# Reading a Basic Patch: Mutations at One Protein Interface

An arginine is the residue to notice first on this target. Its long, positively charged side chain sits on a helix, and other basic residues lie nearby, among greasy and aromatic ones and glycines that leave their backbone uncovered. A binder here meets positive charge, oily surface and bare backbone side by side.

The target is Endoribonuclease L-PSP. The binder is a 63-residue minibinder with three helices. Every structure and binding effect described here is a computed prediction, and nothing was measured.

Target sequence: MSLTPLQPEGWPTPRGYSNGMMGEGRILCVGGQVGWDSEGRFPEGFVAQTRQALENIVAVLRAGGAGPEHVARLTWYVLDIAEYRACLKELGAVYREVMGKNFPAMALVQVAGLVEPEARLEIEATAIV

Starting binder sequence: SLTKEEAIEKAKQDLVNWAVFFEPPEKELEETLDELVERLRKAKDAEEADREFDKFLDEVLKR

This is the structural model for those sequences.
């Protein structure tokens, strides 16, 4: 029913993610979401695309009867880590509004390219419902 | 439901997560955590403490 954060004994406390998430239920996989709207249009800027990508993830979760609290894992694929680091406070506000207080297992990595030419990032999620 | 003391402890743990967005990773959070606890101790119950945490979080994300 609920997810359990996992933390090996003696490991440093993570900030903004969990080292693992465990749960029992059905697996709900959200395919990678870029920051486009329902008509395929991209807002300007990394923060605006992040908001839209997270909102798209939540929309897919809702279609499966789930919400941000069910997400066990997020993986962030970004073109430029400097963009991410430059707007952390703005991203914090966006994350809070869309994901709430949920910090699942996460990775964020820089990639050489994304399939959608206008995308600055892509996020995929796995949830347990 | 949570007691007030449980709500304060949860808020401290939540703030550590949110620090990724407002604090350099090497900087100690001790002062910010003390500010939070002092503020939340003034709340009358767990529900008020939770609302005060949300306000506190808004403030630190704007600093």
């Amino acid at each position: 029913m609920s997810l359990t954060p996992l933390q090996p004994e003696g490991w440093p406390t993570p900030r903004g993610y969990s080292n693992g998430m465990m749960g029992e239920g059905r697996i709900l996989c959200v395919g990678g979401q870029v920051g486009w709207d329902s008509e395929g249009r991209f807002p300007e800027g990394f923060v605006a695309q992040t908001r839209q990508a997270l909102e798209n993830i939540v929309a897919v979760l809702r279609a499966g009867g789930a919400g941000p609290e069910h997400v066990a894992r997020l993986t962030w694929y970004v073109l430029d880590i400097a963009e991410y680091r430059a707007c952390l406070k703005e991203l914090g506000a966006v994350y809070r509004e869309v994901m709430g207080k949920n910090f699942p297992a996460m990775a964020l990595v820089q990639v050489a390219g994304l399939v959608e030419p206008e995308a600055r990032l892509e996020i995929e999620a796995t949830a347990i419902v | 439901s949570l007691t007030k003391e449980e709500a304060i402890e949860k808020a401290k743990q939540d703030l550590v997560n949110w620090a990724v967005f407002f604090e350099p990773p090497e900087k100690e959070l001790e002062e910010t955590l003390d500010e939070l606890v002092e503020r939340l101790r003034k709340a009358k119950d767990a529900e008020e403490a939770d609302r005060e945490f949300d306000k506190f979080l808004d403030e630190v994300l704007k600093r």

The arginine is R96. The other basic residues are K89 on the same helix, and R15 and K101 on nearby loops. The greasy and aromatic ones include L88, L91, Y95 and F103, and the glycines are G16, G92 and G100.

Each step mutates the parent sequence, meaning the best design so far by prediction. A mutation is kept only if the predicted binding improves. The starting design has no reliable modelled pose, so its own contacts cannot be described.

## Step 1: Positions 18 and 54

The mutations are W to Y at position 18, on the binder's first helix, and D to E at position 54, on its third. By the model's reckoning, the double variant is a stronger binder than the parent sequence.

In the new model, Y18 lies against the target's R96 and F103, and its side chain hydrogen-bonds to the backbone of G100. E54 forms salt bridges with the target's R96 and K101, and its backbone hydrogen-bonds to R96. An acid facing two basic residues is a natural charge match. With no dependable earlier pose to compare, the gain cannot be assigned to either mutation. Both are carried forward.

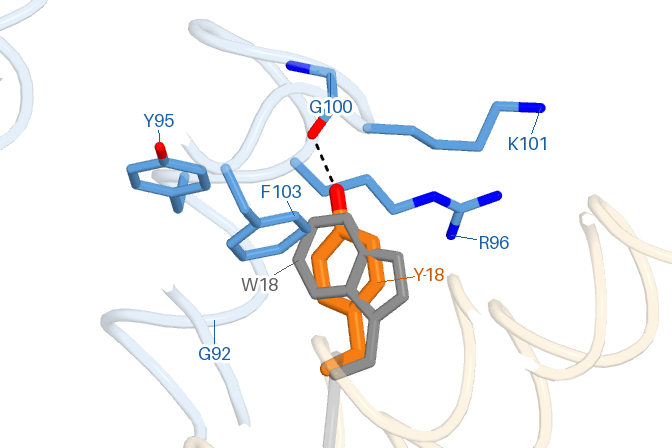
Close-up of W to Y at position 18, with the old side chain in gray, the new one in orange and target residues, including R96, G100 and F103, in blue. Each close-up shows one of several predicted models, with close polar atoms joined by dashes; the discussion ignores those that don't recur across predictions.

## Step 2: Position 22

The mutation is F to Q at position 22, near the end of the first helix. Relative to the parent sequence, this variant is predicted to bind worse.

F22 rests against the target's K89, whereas Q22 only grazes it. The neighboring binder residue F21 also loses a backbone-to-backbone hydrogen bond with K89. Glutamine is more polar than phenylalanine, and it probably gives up useful greasy contact with the long lysine side chain. The parent keeps F22.

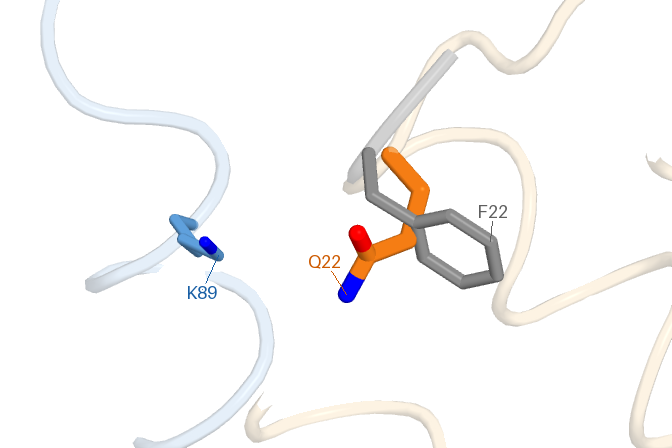
Close-up of F to Q at position 22, beside the target's K89.

## Step 3: Positions 18 and 54

The mutations are Y to F at position 18 and E to D at position 54, the latter restoring the starting residue. Flagging this pair: probably tighter than the parent sequence, by prediction.

F18 loses the hydrogen bond to the backbone of the target's G100, but it still lies against R96 and F103 and now reaches K101 too. D54 keeps every contact E54 had: both salt bridges and the backbone hydrogen bond to R96. Elsewhere, the binder's K10 no longer sits close to the like-charged K101. The less polar ring may suit this spot better, though the mutations were not tested apart. Both are carried forward.

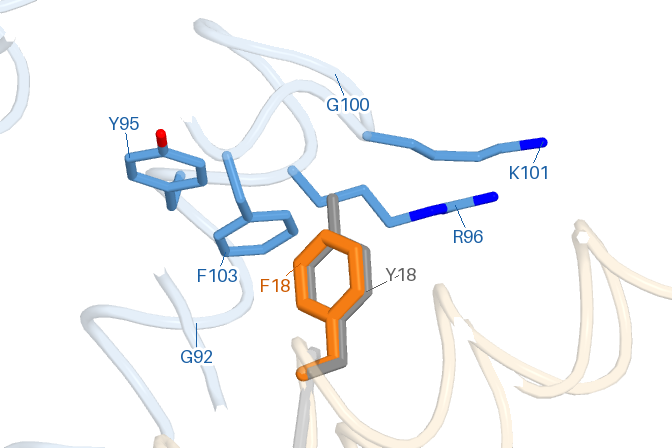
Close-up of Y to F at position 18, with target residues including R96, G100, K101 and F103.

## Step 4: Positions 18 and 54

The mutations are F to L at position 18 and D to S at position 54. Annotation for the pair: strongly affinity-reducing, by prediction.

In the parent, F18 covers parts of the target's R96, K101 and F103, while D54 pairs its charge with R96 and K101. The variant has no trustworthy pose, so its new contacts are unknown. Leucine lacks an aromatic ring and serine lacks a negative charge; either loss could plausibly hurt, and this step cannot separate them. The parent keeps F18 and D54.

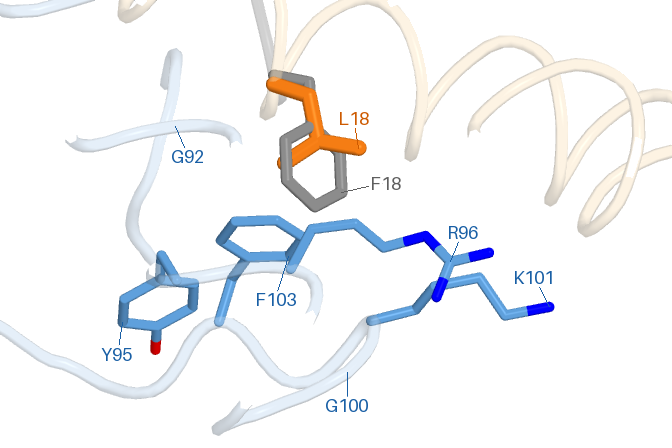
Close-up of F to L at position 18, with target residues including R96, K101 and F103.

## Step 5: Positions 17 and 57

The mutations are N to Q at position 17, on the first helix, and L to F at position 57, on the third. What the double variant does to predicted binding, relative to the parent sequence, is improve it.

Q17 keeps the backbone-to-backbone hydrogen bond with the target's G16. Its side chain bonds to the backbone of both G16 and Y17, where N17 reached only G16. It still touches F103 but no longer lies against G16. F57 covers G92 as well as R96, where L57 met R96 alone. Around them, the binder's L61 trades G92 for K89 and A93, V16 leaves R15, and F21 leaves F103. The larger side chains probably help by reaching further, but the credit is shared. Both are carried forward.

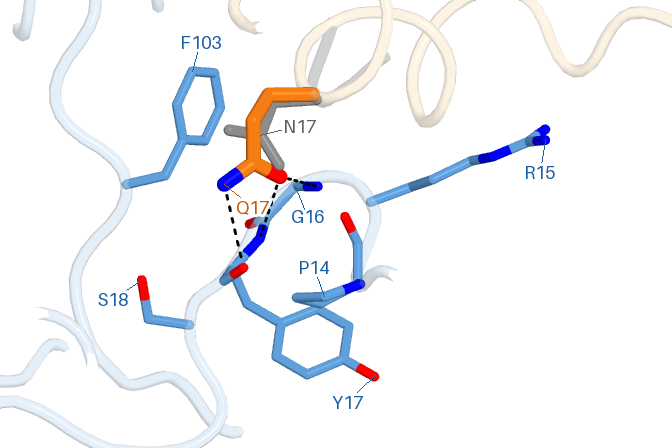
Close-up of N to Q at position 17, with target residues including R15, G16, Y17 and F103.

## Step 6: Positions 19, 20 and 26

The mutations are A to S at position 19 and V to A at position 20, both on the first helix, and E to D at position 26, on the second. Introduced into the parent sequence, the trio is expected to produce a gain in binding to the target.

S19 grazes the target's R15 just as A19 did. A20 still meets R15 but gives up V20's contact with G16. D26 preserves E26's salt bridge with R15, as expected of one acid replacing another. The listed contacts shrink slightly, so they do not explain the gain. All three are carried forward.

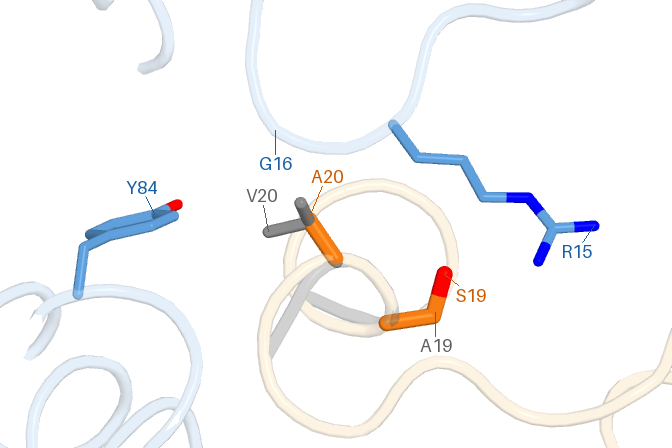
Close-up of V to A at position 20 and A to S at position 19, with the target's R15, G16 and Y84.

## Step 7: Position 25

The mutation is P to T at position 25, in the loop between the first two helices. By the model's reckoning, the variant is a stronger binder than the parent sequence.

Neither P25 nor T25 holds a lasting contact with the target. The one recorded change is at a distance: the binder's D54 now also lies against the target's R96. That is thin evidence for a cause, and the gain is best left unexplained. T25 is carried forward.

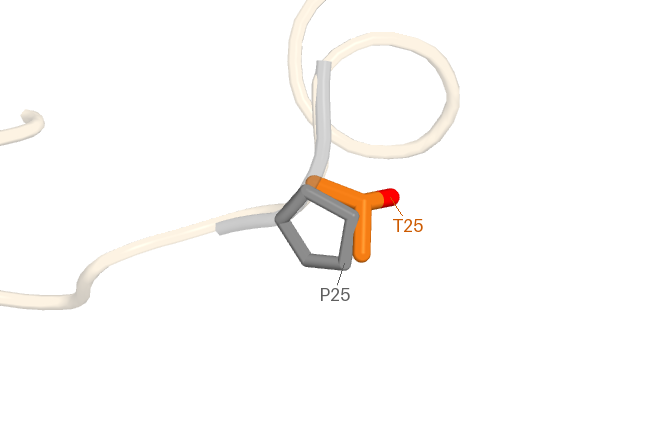
Close-up of P to T at position 25, where no target residue is close enough to be drawn.

## Step 8: Positions 17 and 18

The mutations are Q to N at position 17 and F to Y at position 18, both returning to residues seen earlier. Relative to the parent sequence, the pair is predicted to bind worse.

N17 keeps its hydrogen bonds with the target's G16 and regains contact with that glycine, but loses the side-chain bond to the backbone of Y17. Y18 keeps F18's contacts and recovers the hydrogen bond to the backbone of G100. Meanwhile the binder's D54 loses its salt bridges with R96 and K101, gaining only a backbone hydrogen bond to R96. Losing those charge pairs may outweigh the bonds gained. The parent keeps Q17 and F18.

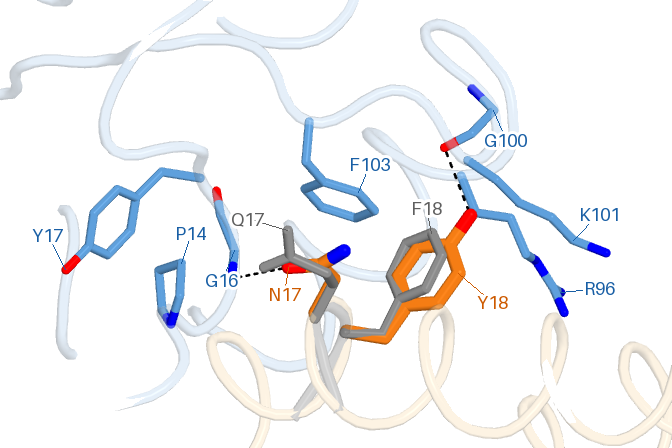
Close-up of Q to N at position 17 and F to Y at position 18, with target residues including G16, Y17, R96, G100 and K101.

## Step 9: Positions 20 and 23

The mutations are A to Y at position 20 and E to G at position 23, in the loop after the first helix. Flagging this pair: probably much looser than the parent sequence, by prediction.

Y20 gains plenty locally. It touches the target's R15, G16, Y84 and L88 and hydrogen-bonds to Y84, where A20 met only R15. G23, however, loses E23's contact with L88. Further off, D54 leaves R96, F57 leaves G92 and L61 leaves K89. The bulky tyrosine may disturb the rest of the interface, though the glycine could contribute. The parent keeps A20 and E23.

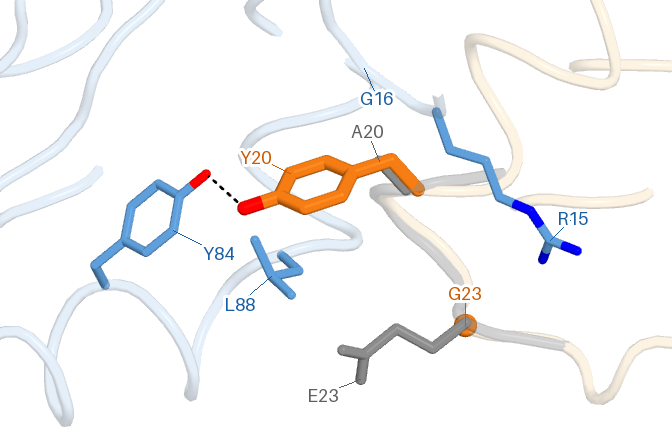
Close-up of A to Y at position 20 and E to G at position 23, with the target's R15, G16, Y84 and L88.

## Step 10: Position 24

The mutation is P to V at position 24, in the same loop. Annotation for this variant: strongly affinity-reducing, by prediction.

Both P24 and V24 merely skim the target's R15, so direct contact does not account for the drop. The changes lie elsewhere: the binder's F21 loses its backbone-to-backbone hydrogen bond with K89, and F57 loses G92. These losses may be part of the reason. The parent keeps P24.

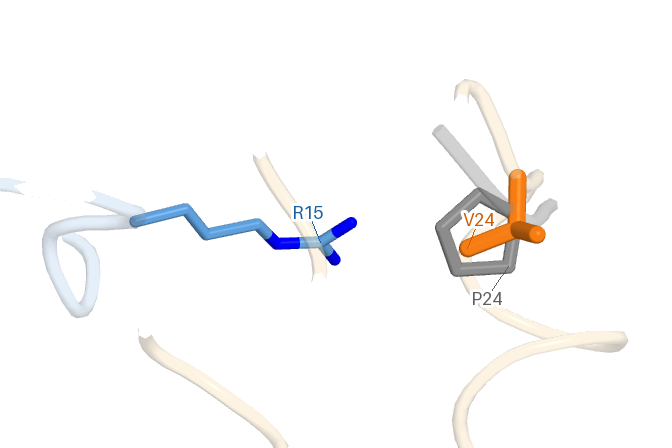
Close-up of P to V at position 24, near the target's R15.

## Step 11: Positions 24 and 50

The mutations are P to Q at position 24 and D to N at position 50, on the third helix. What the pair does to predicted binding, relative to the parent sequence, is reduce it greatly.

Q24 loses even the slight touch on the target's R15. D50 forms a salt bridge with K101, and N50, being neutral, cannot. F21 and F57 lose the same contacts as in step 10. That step shows that changing P24 alone can be costly in the model, so the share due to D50 stays open. The parent keeps both residues.

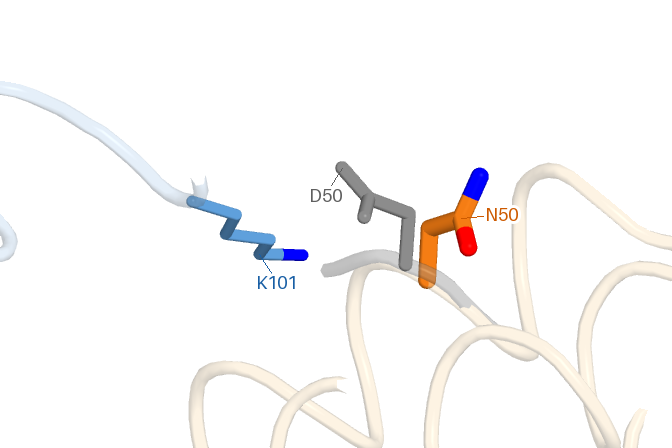
Close-up of D to N at position 50, beside the target's K101.

## Step 12: Positions 2 and 57

The mutations are L to M at position 2, near the start of the chain, and F to Y at position 57. Introduced into the parent sequence, the pair is expected to produce no net change in binding to the target.

Neither L2 nor M2 makes a lasting contact. Y57 still covers the target's G92 and R96 and adds a side-chain hydrogen bond to the backbone of G92, while D54 no longer lies against R96. The extra bond may be offset by the cost of burying a polar group. The parent stays as it was, with L2 and F57.

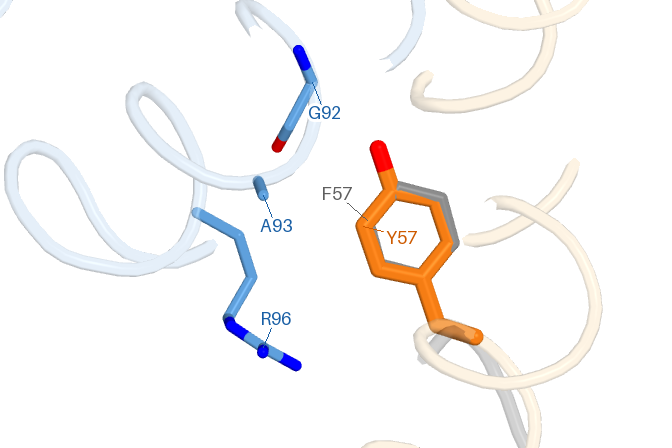
Close-up of F to Y at position 57, with the target's G92, A93 and R96.

## Step 13: Position 23

The mutation is E to M at position 23. By the model's reckoning, the variant is a weaker binder than the parent sequence.

M23 lies against the target's L88 just as E23 does, and D54 again loses its contact with R96. Since step 12 shows that same loss without a predicted penalty, the contacts explain little. Removing a negative charge near a basic surface is one possible reason. The parent keeps E23.

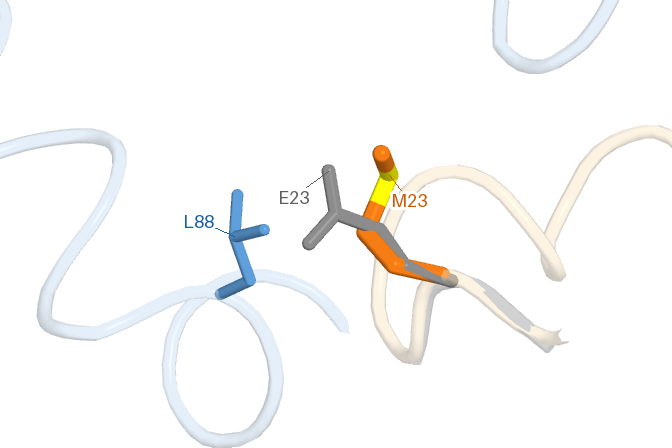
Close-up of E to M at position 23, beside the target's L88.

## Step 14: Positions 17 and 61

The mutations are Q to F at position 17 and L to F at position 61, near the end of the third helix. Relative to the parent sequence, the pair is predicted to bind much worse.

Q17 hydrogen-bonds to the backbone of the target's G16 and Y17 and touches F103; L61 rests against K89 and A93. The variant's pose is too uncertain to read. Phenylalanine cannot supply Q17's side-chain hydrogen bonds, which may matter, but the added bulk at position 61 could be equally to blame. The parent keeps Q17 and L61.

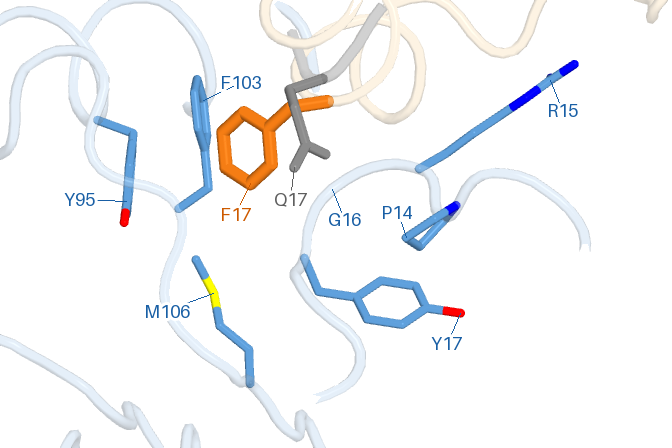
Close-up of Q to F at position 17, with target residues including G16, Y17 and F103.

## Step 15: Positions 49 and 57

The mutations are A to V at position 49, on the third helix, and F to Y at position 57. Flagging this pair: probably indistinguishable from the parent sequence, by prediction.

Position 49 has no lasting target contact with either residue. Y57 again keeps the target's G92 and R96 and adds the hydrogen bond to the backbone of G92. As in step 12, that bond brings no visible benefit in the prediction. The parent keeps A49 and F57.

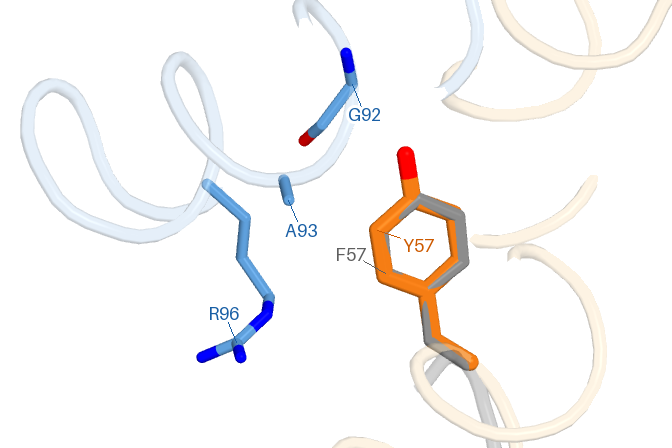
Close-up of F to Y at position 57, with the target's G92, A93 and R96, in the variant that also changes position 49.

## Step 16: Positions 17 and 57

The mutations are Q to N at position 17 and F to V at position 57. Annotation for the pair: affinity-neutral, by prediction.

N17 retains its hydrogen bonds with the target's G16 and touches that residue, but loses the bond to the backbone of Y17. V57 meets R96 and no longer G92. The binder's L61 picks up G92, while D54 leaves R96. L61 may partly make up for the smaller side chain at position 57. The parent keeps Q17 and F57.

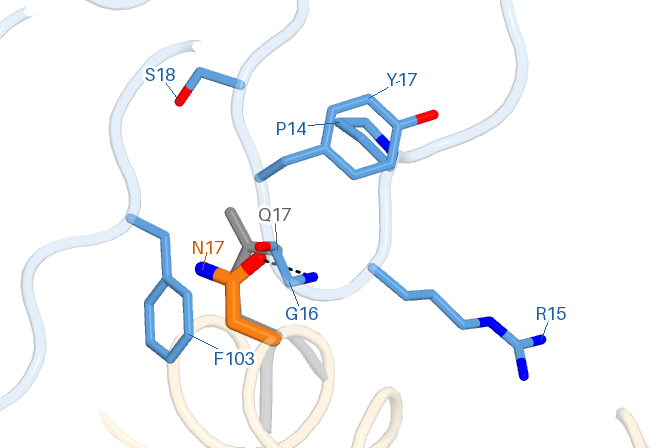
Close-up of Q to N at position 17, with target residues including G16, Y17 and F103.

## Step 17: Positions 21 and 53

The mutations are F to M at position 21, on the first helix, and F to Y at position 53, on the third. What the pair does to predicted binding, relative to the parent sequence, is reduce it greatly.

F21 touches the target's L88, L91, G92, Y95 and F103, and shares a backbone-to-backbone hydrogen bond with K89. F53 lies against K101. The variant has no dependable pose. Methionine is greasy but not aromatic, so losing F21's ring at this largely oily site is a plausible cause, though F53 changed as well. The parent keeps both phenylalanines.

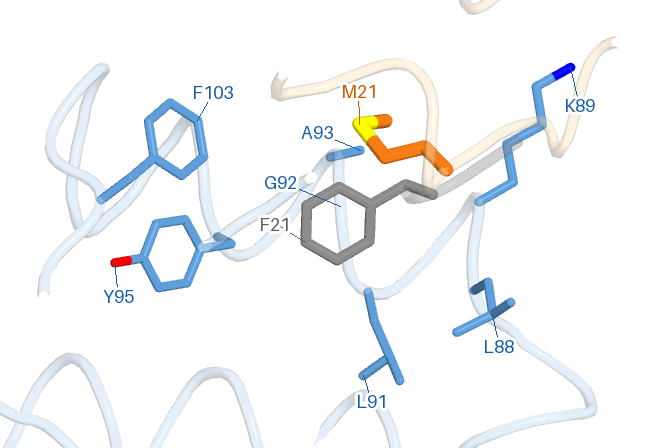
Close-up of F to M at position 21, with target residues including L88, L91, G92, Y95 and F103.

## The final design

The best design overall is the parent that emerged from step 7. It differs from the start at seven positions: Q17, F18, S19, A20, T25, D26 and F57. Its predicted binding is far better than the starting design's, and its modelled pose is confident.

Final binder sequence: SLTKEEAIEKAKQDLVQFSAFFEPTDKELEETLDELVERLRKAKDAEEADREFDKFFDEVLKR

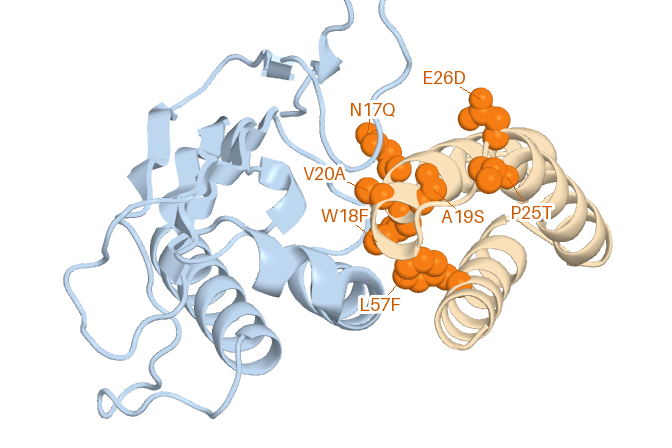
The whole final complex, with the target in pale blue, the binder in pale orange and the side chains that differ from the start as orange spheres.

## What this target wants from a binder

The predictions favor a greasy, largely aromatic core. F21 has the widest reach, touching the target's L88, L91, G92, Y95 and F103, and its only replacement came in a pair predicted to do far worse. F22 has clearer support, since glutamine there was predicted worse on its own. At position 18, phenylalanine came out ahead of tyrosine in both predicted comparisons, each time with a second mutation present. Position 57 is more forgiving: phenylalanine, tyrosine and even valine came out about level in paired tests.

Around that core, the predictions favor binder acids facing the target's basic residues: D26 toward R15, D50 toward K101, D54 toward R96 and K101, and D58 toward R96. At position 54 glutamate also made the salt bridges, whereas serine appeared in a pair predicted to do far worse. Adding positive charge here is a poor bet on general grounds.

Position 17 suits a polar amide that can hydrogen-bond to the target's exposed backbone at G16. Glutamine reaches Y17 as well, but its edge over asparagine is uncertain.

Finally, the predictions favor keeping the binder's P24, whose change to valine alone was very costly in the model, and E23, which methionine did not match. They also favor a small residue at position 20, where tyrosine gained contacts in a pair that was predicted to bind far worse. More contacts at one position do not guarantee a better interface.